Interviewer: The target is a DNA base-flipping protein, with this sequence: MSDQNNFSQRVWQIIAAIPPGKVITYGDVAQLAGSPRAARQVGGVLRRLPEGSKLPWFRVINRHGRISLQGDDLFRQRDALEAEGIEVSDVGEIELEKYRWQI

The starting minibinder is: SDEIRQIAIDVLREEGLSLALAEYVAKLAMKEIDRRLRRGEVLSEEEVERIARKYLEKLYKENPQVKELVDWLQ

Co-folded model of the target and the binder:
């Protein structure tokens, strides 16, 4: 298996383990996956998830505490986070200090 | 201690967890293990592994997709 597939698998496991009601950043996932500078690559892994994936991709936000998606995708992510009791502002902002997974 | 923690990590890696997840679950298990050791209990390697698997099962119950991934990738 290629290094890219192994990285994707590590990303998948980390994201799958984020507890409901918690979030982490793309950079956190990259660090946990063993490639601390690969936050952009984590975004790529998430964008390539198949339709209907059960992975909780919506629990990953940017380092500023915001949903980085736009339009309908922003609303889908916000709705998913709110369904778990996470407060999300109208512009997609989340209090990282309050909801960050303590891994 | 470090040897006991490594036993827990090793069994969790054998179960298919990434290193980061194995370390995370081992950290949870070590809270219980350290408490038992401070009370004077003697824990065999098999008991350490059983405790580590107990916390793995708790992770699976809270995050069922982790187990699906581990099973699917094996």
């Amino acid at each position: 298996m290629s290094d890219q597939n192994n990285f994707s698998q590590r990303v998948w496991q980390i994201i799958a383990a984020i507890p409901p009601g918690k979030v982490i950043t793309y950079g956190d996932v990259a660090q946990l996956a063993g490639s601390p500078r690969a936050a952009r690559q984590v975004g790529g892994v998430l964008r390539r998830l198949p339709e209907g994936s059960k992975l909780p991709w919506f629990r990953v936000i940017n380092r500023h505490g915001r949903i980085s998606l736009q339009g309908d995708d922003l609303f889908r992510q916000r709705d998913a986070l709110e369904a778990e009791g996470i407060e999300v502002s109208d512009v997609g902002e989340i209090e990282l200090e309050k909801y960050r997974w303590q891994i | 201690s470090d040897e006991i923690r490594q036993i827990a990590i090793d069994v969790l890696r054998e179960e298919g967890l990434s290193l980061a997840l194995a370390e995370y679950v081992a950290k949870l298990a070590m809270k219980e293990i350290d408490r038992r050791l401070r009370r004077g209990e003697v824990l065999s390697e098999e008991e350490v592994e059983r405790i580590a698997r107990k916390y793995l099962e708790k992770l699976y119950k809270e995050n069922p997709q982790v187990k699906e991934l581990v099973d699917w990738l094996q």

Designer: Every structure and every effect on binding here comes from computation rather than experiment.

Interviewer: Does predicted binding survive the binder edits p.Ala20Leu and p.Leu21Asn intact?

Designer: No, it is predicted to weaken greatly, so the starting design remains the parent, the best design so far. In its second helix, Ala20 rests against target Leu32 and Leu21 against target Ala17. The variant has no reliable pose. Added bulk at 20 or a polar amide at 21 could disturb this nonpolar patch.

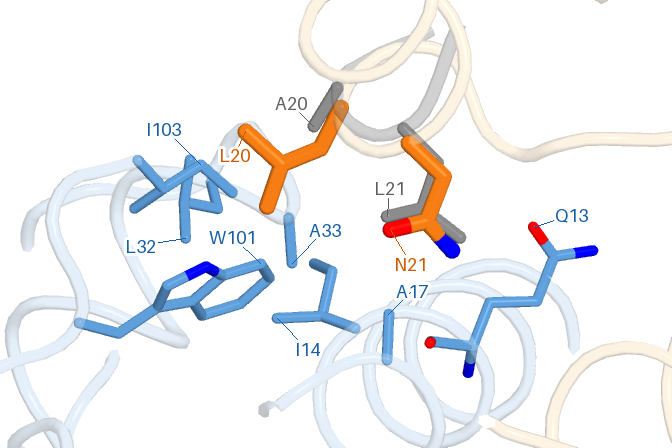
Edits p.Ala20Leu and p.Leu21Asn are overlaid on the parent's pose, with old side chains gray, new ones orange, and target residues, including Ala17 and Leu32, blue. These views use one predicted model apiece and draw its polar contacts as dashes; some don't hold up in repeat predictions, and the text doesn't count them.

Interviewer: Which direction does modelled affinity move with p.Gln65Trp and p.Glu68Gln?

Designer: Downward, in the prediction. In the parent's fourth helix, Gln65 grazes target Ala16 and Pro56, while Glu68 makes no lasting contact. The variant's placement is uncertain, so I can't tell whether the bulky ring or the lost charge is responsible.

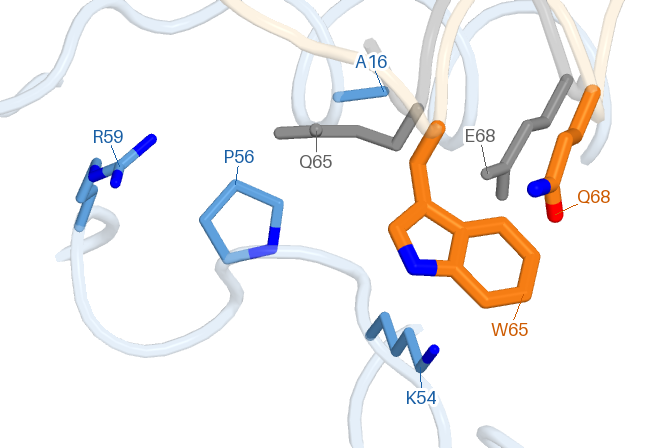
Edits p.Gln65Trp and p.Glu68Gln appear with target Ala16, Lys54, Pro56 and Arg59.

Interviewer: Do p.Leu21Lys and p.Leu59Arg strengthen predicted binding?

Designer: No, computed binding gets much weaker, and no dependable pose emerges. Binder Leu21 lies against target Ala17, which Leu59, in the binder's third helix, only brushes. Both edits introduce positive charge, which is probably costly to shield from water beside a methyl group.

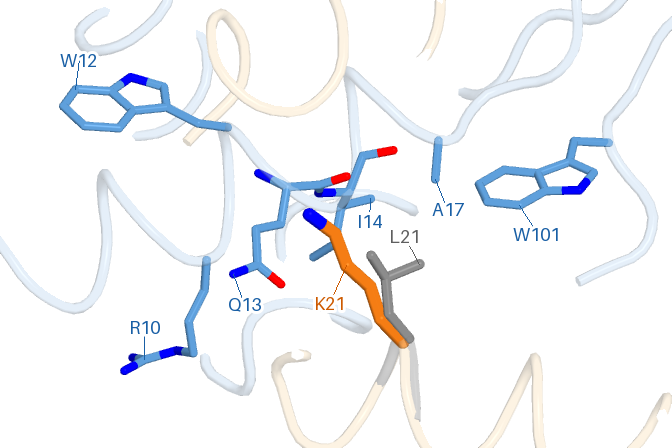
Edit p.Leu21Lys is overlaid on the parent's pose near target Gln13, Ile14 and Ala17.

Interviewer: Is the p.Glu68Asp variant predicted to bind more strongly?

Designer: No, it appears comparable, and the parent stays. Neither side chain at binder position 68 holds a contact with the target, so shortening it while keeping the charge plausibly changes little.

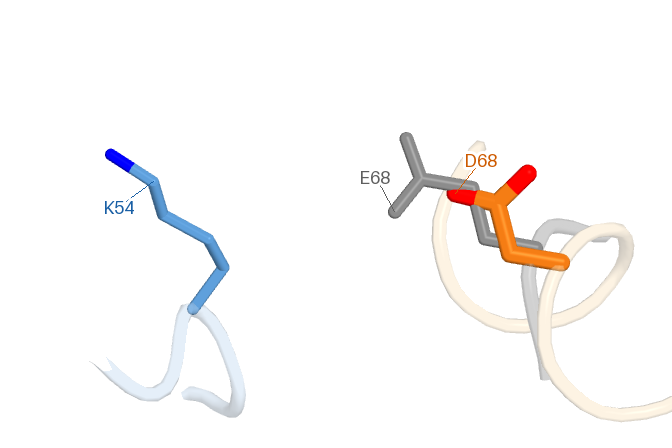
Edit p.Glu68Asp appears with target Lys54.

Interviewer: How does expected binding shift, if at all, with p.Leu21Trp?

Designer: The prediction shifts sharply downward. The parent's leucine nestles against target Ala17, whereas the variant can't be placed with confidence. Tryptophan is also hydrophobic, which suggests that this site demands a particular size or shape.

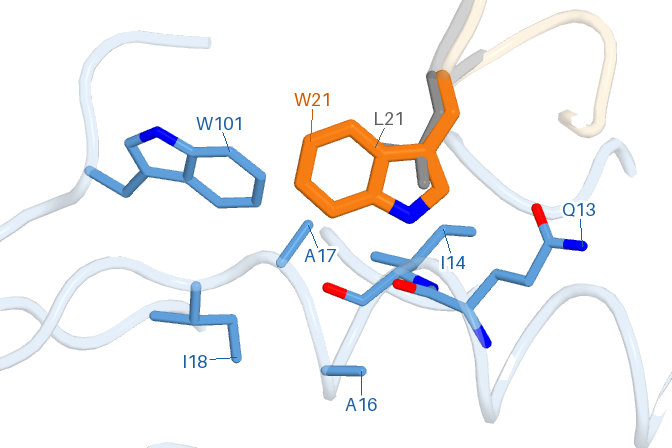
Edit p.Leu21Trp is overlaid on the parent's pose near target Gln13, Ala17 and Trp101.

Interviewer: Does modelled binding survive p.Lys27Ala and p.Glu68Ser intact?

Designer: No, it is predicted to weaken greatly, with no trustworthy pose. Lys27, in the binder's second helix, only skims target Gln102 and Ile103, and binder Glu68 has no stable partner. Such sparse contacts don't explain so large a loss.

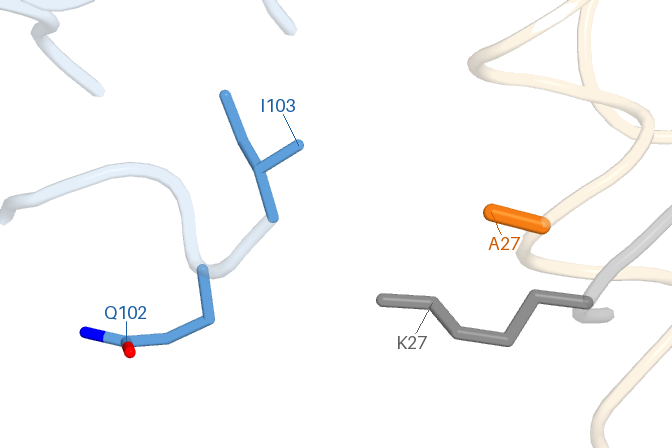
Edit p.Lys27Ala appears with target Gln102 and Ile103.

Interviewer: Which way does computed affinity move with p.Leu21Met?

Designer: Far downward in the model, and the pose becomes uncertain. Methionine is nonpolar and close to leucine in size, but unbranched and more flexible. I infer that leucine's branched shape matters for the fit against target Ala17.

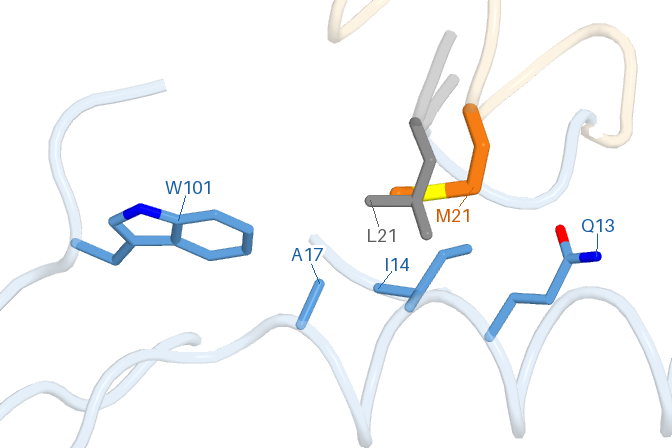
Edit p.Leu21Met appears with target Gln13, Ile14, Ala17 and Trp101.

Interviewer: Do p.Gln65Tyr and p.Val66Asn strengthen modelled binding?

Designer: No, predicted binding gets much weaker, without a clear pose. In the parent's fourth helix, Val66 covers target Ala16 and Ala17, while binder Gln65 makes only glancing contact. Asparagine's amide probably suits those methyl groups poorly, though the tyrosine may contribute.

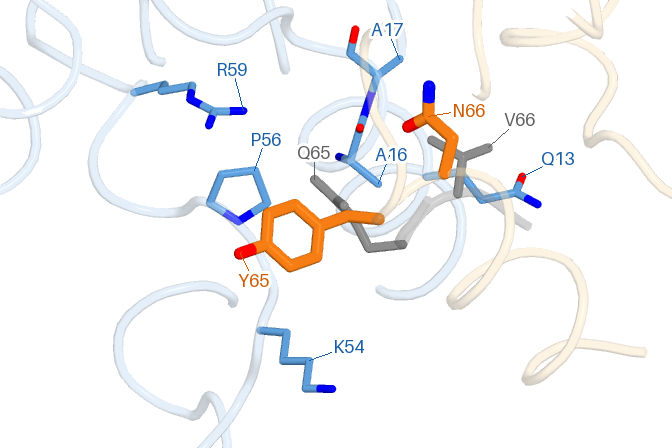
Edits p.Gln65Tyr and p.Val66Asn appear with target Ala16, Ala17, Lys54 and Pro56.

Interviewer: Is the variant with p.Ala20Leu and p.Tyr24Asn predicted to bind more strongly?

Designer: No, it is expected to bind far more weakly, and its pose is unresolved. Tyr24, in the binder's second helix, lies against target Trp101 and Ile103 and hydrogen-bonds to that tryptophan. Asparagine may be too short to substitute, and leucine at 20 may crowd target Leu32.

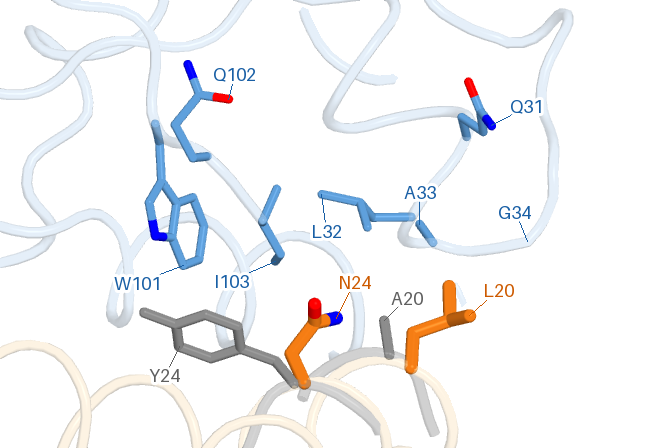
Edits p.Ala20Leu and p.Tyr24Asn are overlaid on the parent's pose near target Leu32, Trp101 and Ile103.

Interviewer: Can you tell me how predicted binding shifts with p.Tyr24Phe?

Designer: The prediction drops steeply, leaving no reliable pose. Phenylalanine keeps the ring but lacks the hydroxyl, which suggests that this parent depends on the hydrogen bond to target Trp101.

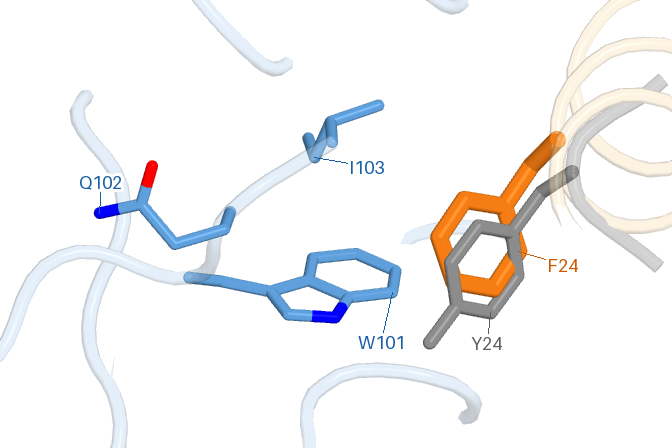
Edit p.Tyr24Phe appears with target Trp101, Gln102 and Ile103.

Interviewer: Does computed binding survive p.Leu21Tyr intact?

Designer: No, it weakens greatly in the model, and no convincing placement is found. A long, flat ring probably can't reproduce leucine's fit against target Ala17, in keeping with the tryptophan and methionine results.

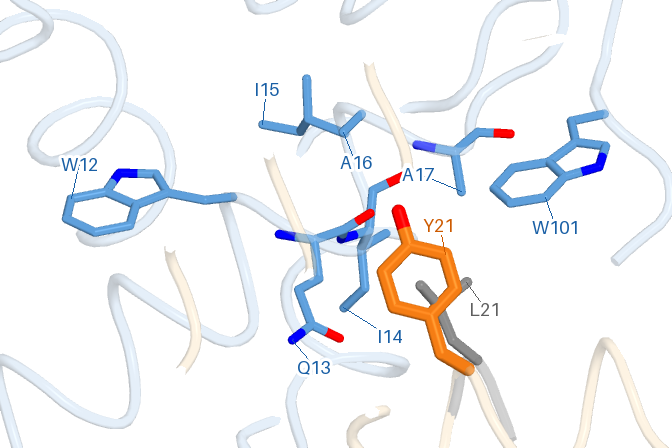
Edit p.Leu21Tyr is overlaid on the parent's pose near target Gln13, Ile14 and Ala17.

Interviewer: Which direction does expected affinity move with p.Tyr24Gln?

Designer: Far downward, by the prediction, again with an uncertain pose. Glutamine can form hydrogen bonds, but has no ring to lay against target Trp101 and Ile103. Given the phenylalanine result, this parent seems to need both the ring and its hydroxyl.

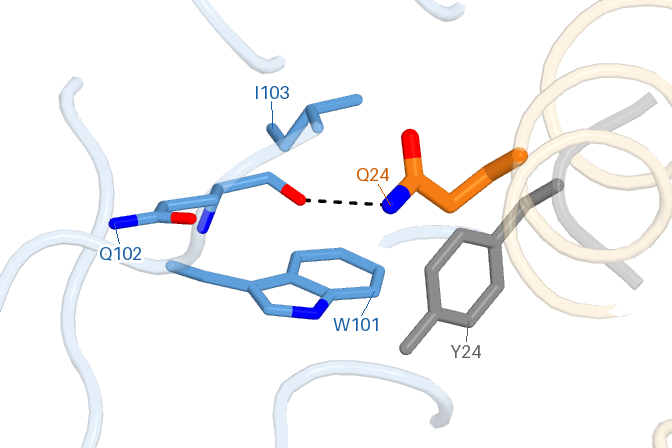
Edit p.Tyr24Gln appears with target Trp101, Gln102 and Ile103.

Interviewer: Do p.Asn63Arg and p.Gln65Leu strengthen predicted binding?

Designer: Yes, computed binding strengthens greatly, and this variant becomes the parent. At binder loop position 63, arginine keeps asparagine's contact with target Ala17 and also reaches target Pro19. Where binder Gln65 only grazed the surface, leucine settles against target Ala16, Lys54 and Leu55.

Elsewhere, binder Ser18 now meets target Arg10, and binder Tyr24 loses its hydrogen bond to target Trp101. Broader nonpolar packing may outweigh that loss, but neither edit can take the credit alone.

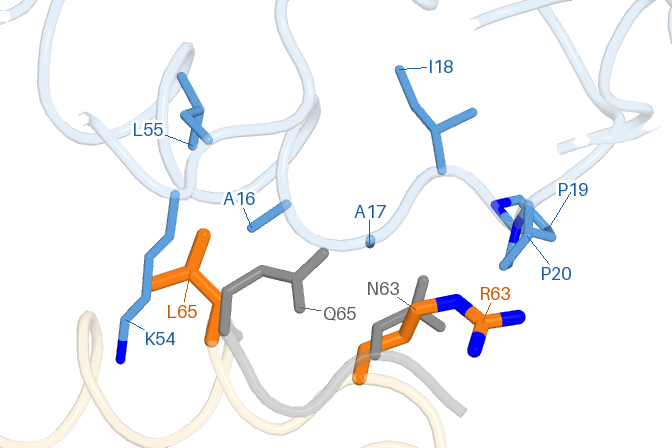
Edits p.Asn63Arg and p.Gln65Leu appear with target Ala16, Ala17, Pro19, Lys54 and Leu55.

Interviewer: Is the p.Leu59Phe variant predicted to bind more strongly than this new parent?

Designer: Yes, it is expected to bind more strongly, and the edit is carried forward. In this parent, Leu59 has no persistent target contact, and phenylalanine just brushes target Ala17. Meanwhile, binder Arg63 gains a hydrogen bond to that alanine's backbone. The larger ring may therefore help indirectly, by positioning the nearby loop.

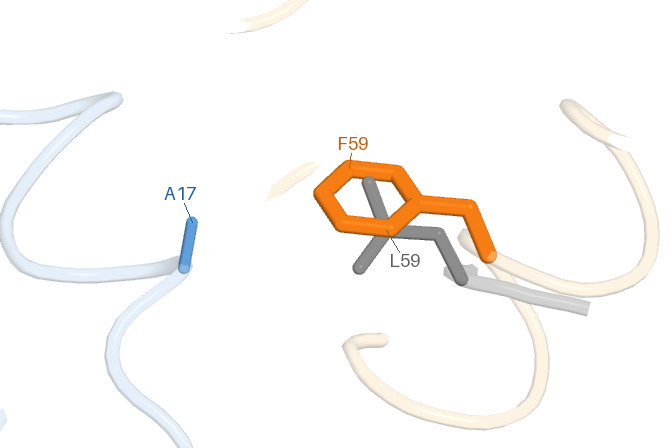
Edit p.Leu59Phe appears with target Ala17.

Interviewer: How does modelled binding shift, if at all, with p.Ser18Ala?

Designer: The prediction shifts upward, making this the parent. This binder loop residue hydrogen-bonds to target Gln13 through its backbone, so the bond survives removal of the hydroxyl. Alanine also tucks against target Arg10 and Gln13. Both have nonpolar stretches below their polar tips, which may suit a methyl group.

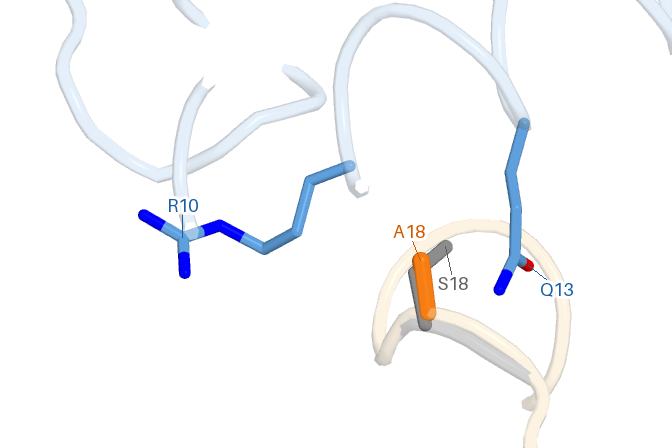
Edit p.Ser18Ala appears with target Arg10 and Gln13.

Interviewer: Does predicted binding survive p.Tyr24Ile intact?

Designer: Yes, it is computed to be about the same, and the parent keeps tyrosine. That tyrosine now just rests on target Ile103, while isoleucine touches both target Trp101 and Ile103. The earlier replacements came in a parent where Tyr24 made a hydrogen bond. With that bond gone and more contact elsewhere, nonpolar packing may suffice.

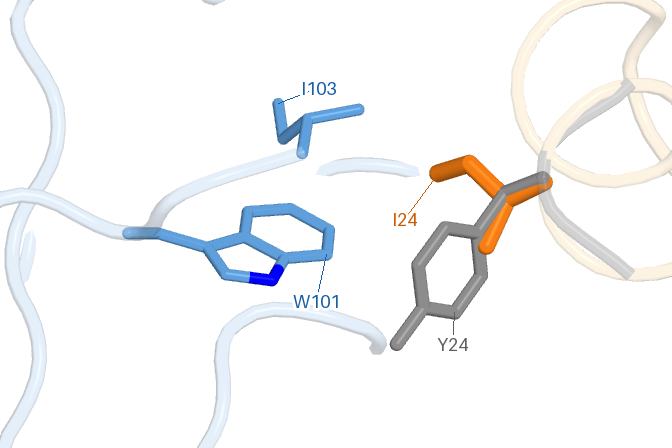
Edit p.Tyr24Ile appears with target Trp101 and Ile103.

Interviewer: Which way does computed affinity move with p.Leu17Phe and p.Leu65Gln?

Designer: Downward in the model, so neither is kept. Binder loop residue 17 only skims target Gln13 either way. Glutamine at 65 touches target Ala16 and hydrogen-bonds to its backbone, but gives up leucine's packing with target Lys54 and Leu55.

The parent's salt bridge from Glu68 to target Lys54 also goes, as does binder Ala18's packing against target Gln13. New contacts from binder Tyr24, Leu69 and Leu73 apparently don't compensate. I suspect position 65, although the edits aren't separated.

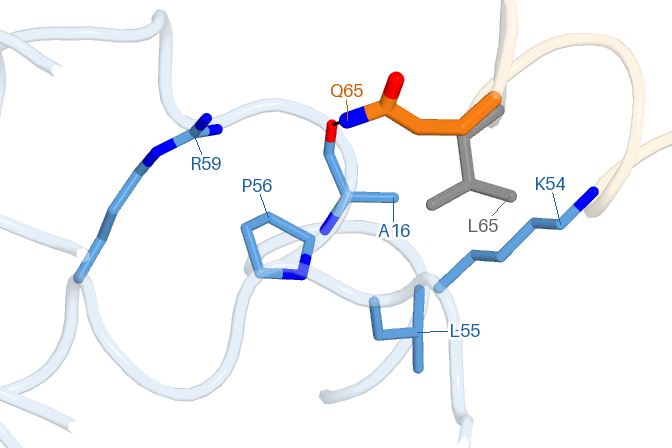
Edit p.Leu65Gln appears with target Ala16, Lys54 and Leu55.

Interviewer: Do p.Gly16Ser and p.Lys27Thr strengthen expected binding?

Designer: No, predicted binding gets weaker. Binder residue 16 keeps its backbone hydrogen bond to target Gln13, and threonine at 27 loses lysine's faint contact with target Ile103. Binder Ala18 stops packing against target Gln13, while binder Leu69 starts to, and binder Tyr24 meets target Trp101. Serine may disfavor a loop shape that glycine allows, but the contacts don't settle the cause.

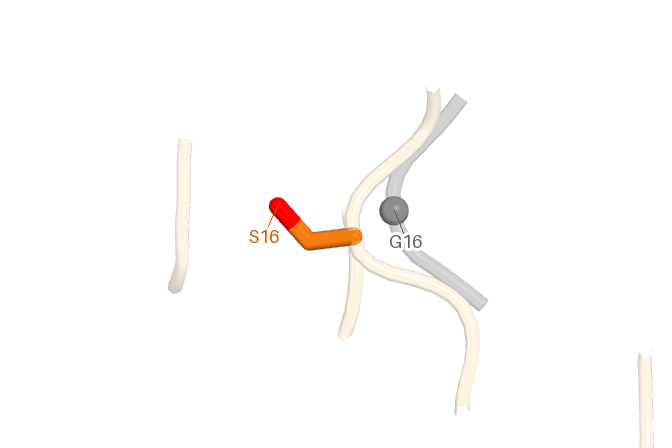
Edit p.Gly16Ser is shown with no target residue close enough to draw.

Interviewer: Is the p.Arg63Lys variant predicted to bind more strongly?

Designer: No, it is expected to bind more weakly, so arginine stays. Lysine retains the charge and the packing against target Ala17, but loses the hydrogen bond to its backbone. Binder Leu69 gains contact with target Gln13, evidently not enough. Arginine's reach and multiple hydrogen-bond donors seem to matter beyond charge alone.

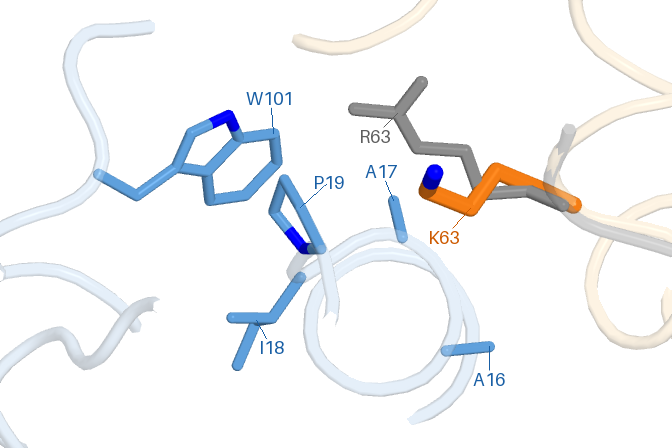
Edit p.Arg63Lys appears with target Ala16, Ala17 and Pro19.

Interviewer: Which design comes out best overall?

Designer: The one carrying p.Ser18Ala, p.Leu59Phe, p.Asn63Arg and p.Gln65Leu, which has a confidently modelled interface and is predicted to bind far better than the start. Its sequence is: SDEIRQIAIDVLREEGLALALAEYVAKLAMKEIDRRLRRGEVLSEEEVERIARKYLEKFYKERPLVKELVDWLQ

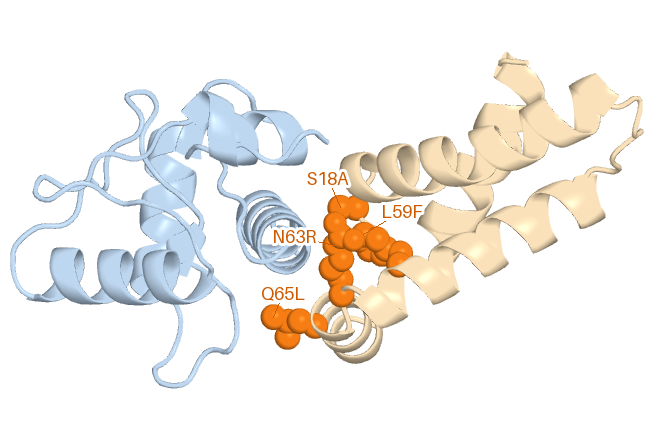
The whole final complex shows the target in pale blue and the binder in pale orange, with side chains that differ from the start as orange spheres.

Interviewer: What does this target want from a binder?

Designer: The predictions favor closely fitted nonpolar side chains around the target helix bearing Gln13, Ala16 and Ala17. Binder Leu21 and Val66 cover that patch, with Phe59 at its edge, and binder Leu65 extends the contact to target Lys54 and Leu55. Binder Leu69 and Trp72 meet target Trp12, and binder Leu73 meets target Gln9, though no variant tests those positions. Binder Ala20 rests on target Leu32.

They also favor glycine at binder position 16, judging from a paired edit, and alanine at 18, both hydrogen-bonding through their backbones to target Gln13. Arginine at 63 bonds to the backbone of target Ala17, and binder Glu68 pairs with target Lys54. Binder position 24 takes tyrosine against target Ile103, with isoleucine comparable in the improved interface.

They disfavor aromatic rings or methionine at 21, phenylalanine or glutamine at 24 in the starting interface, and lysine at 63. Polar residues at 21, 65 or 66, large rings at 65, leucine at 20 and replacing Lys27 also look unfavorable, but that evidence comes only from paired edits.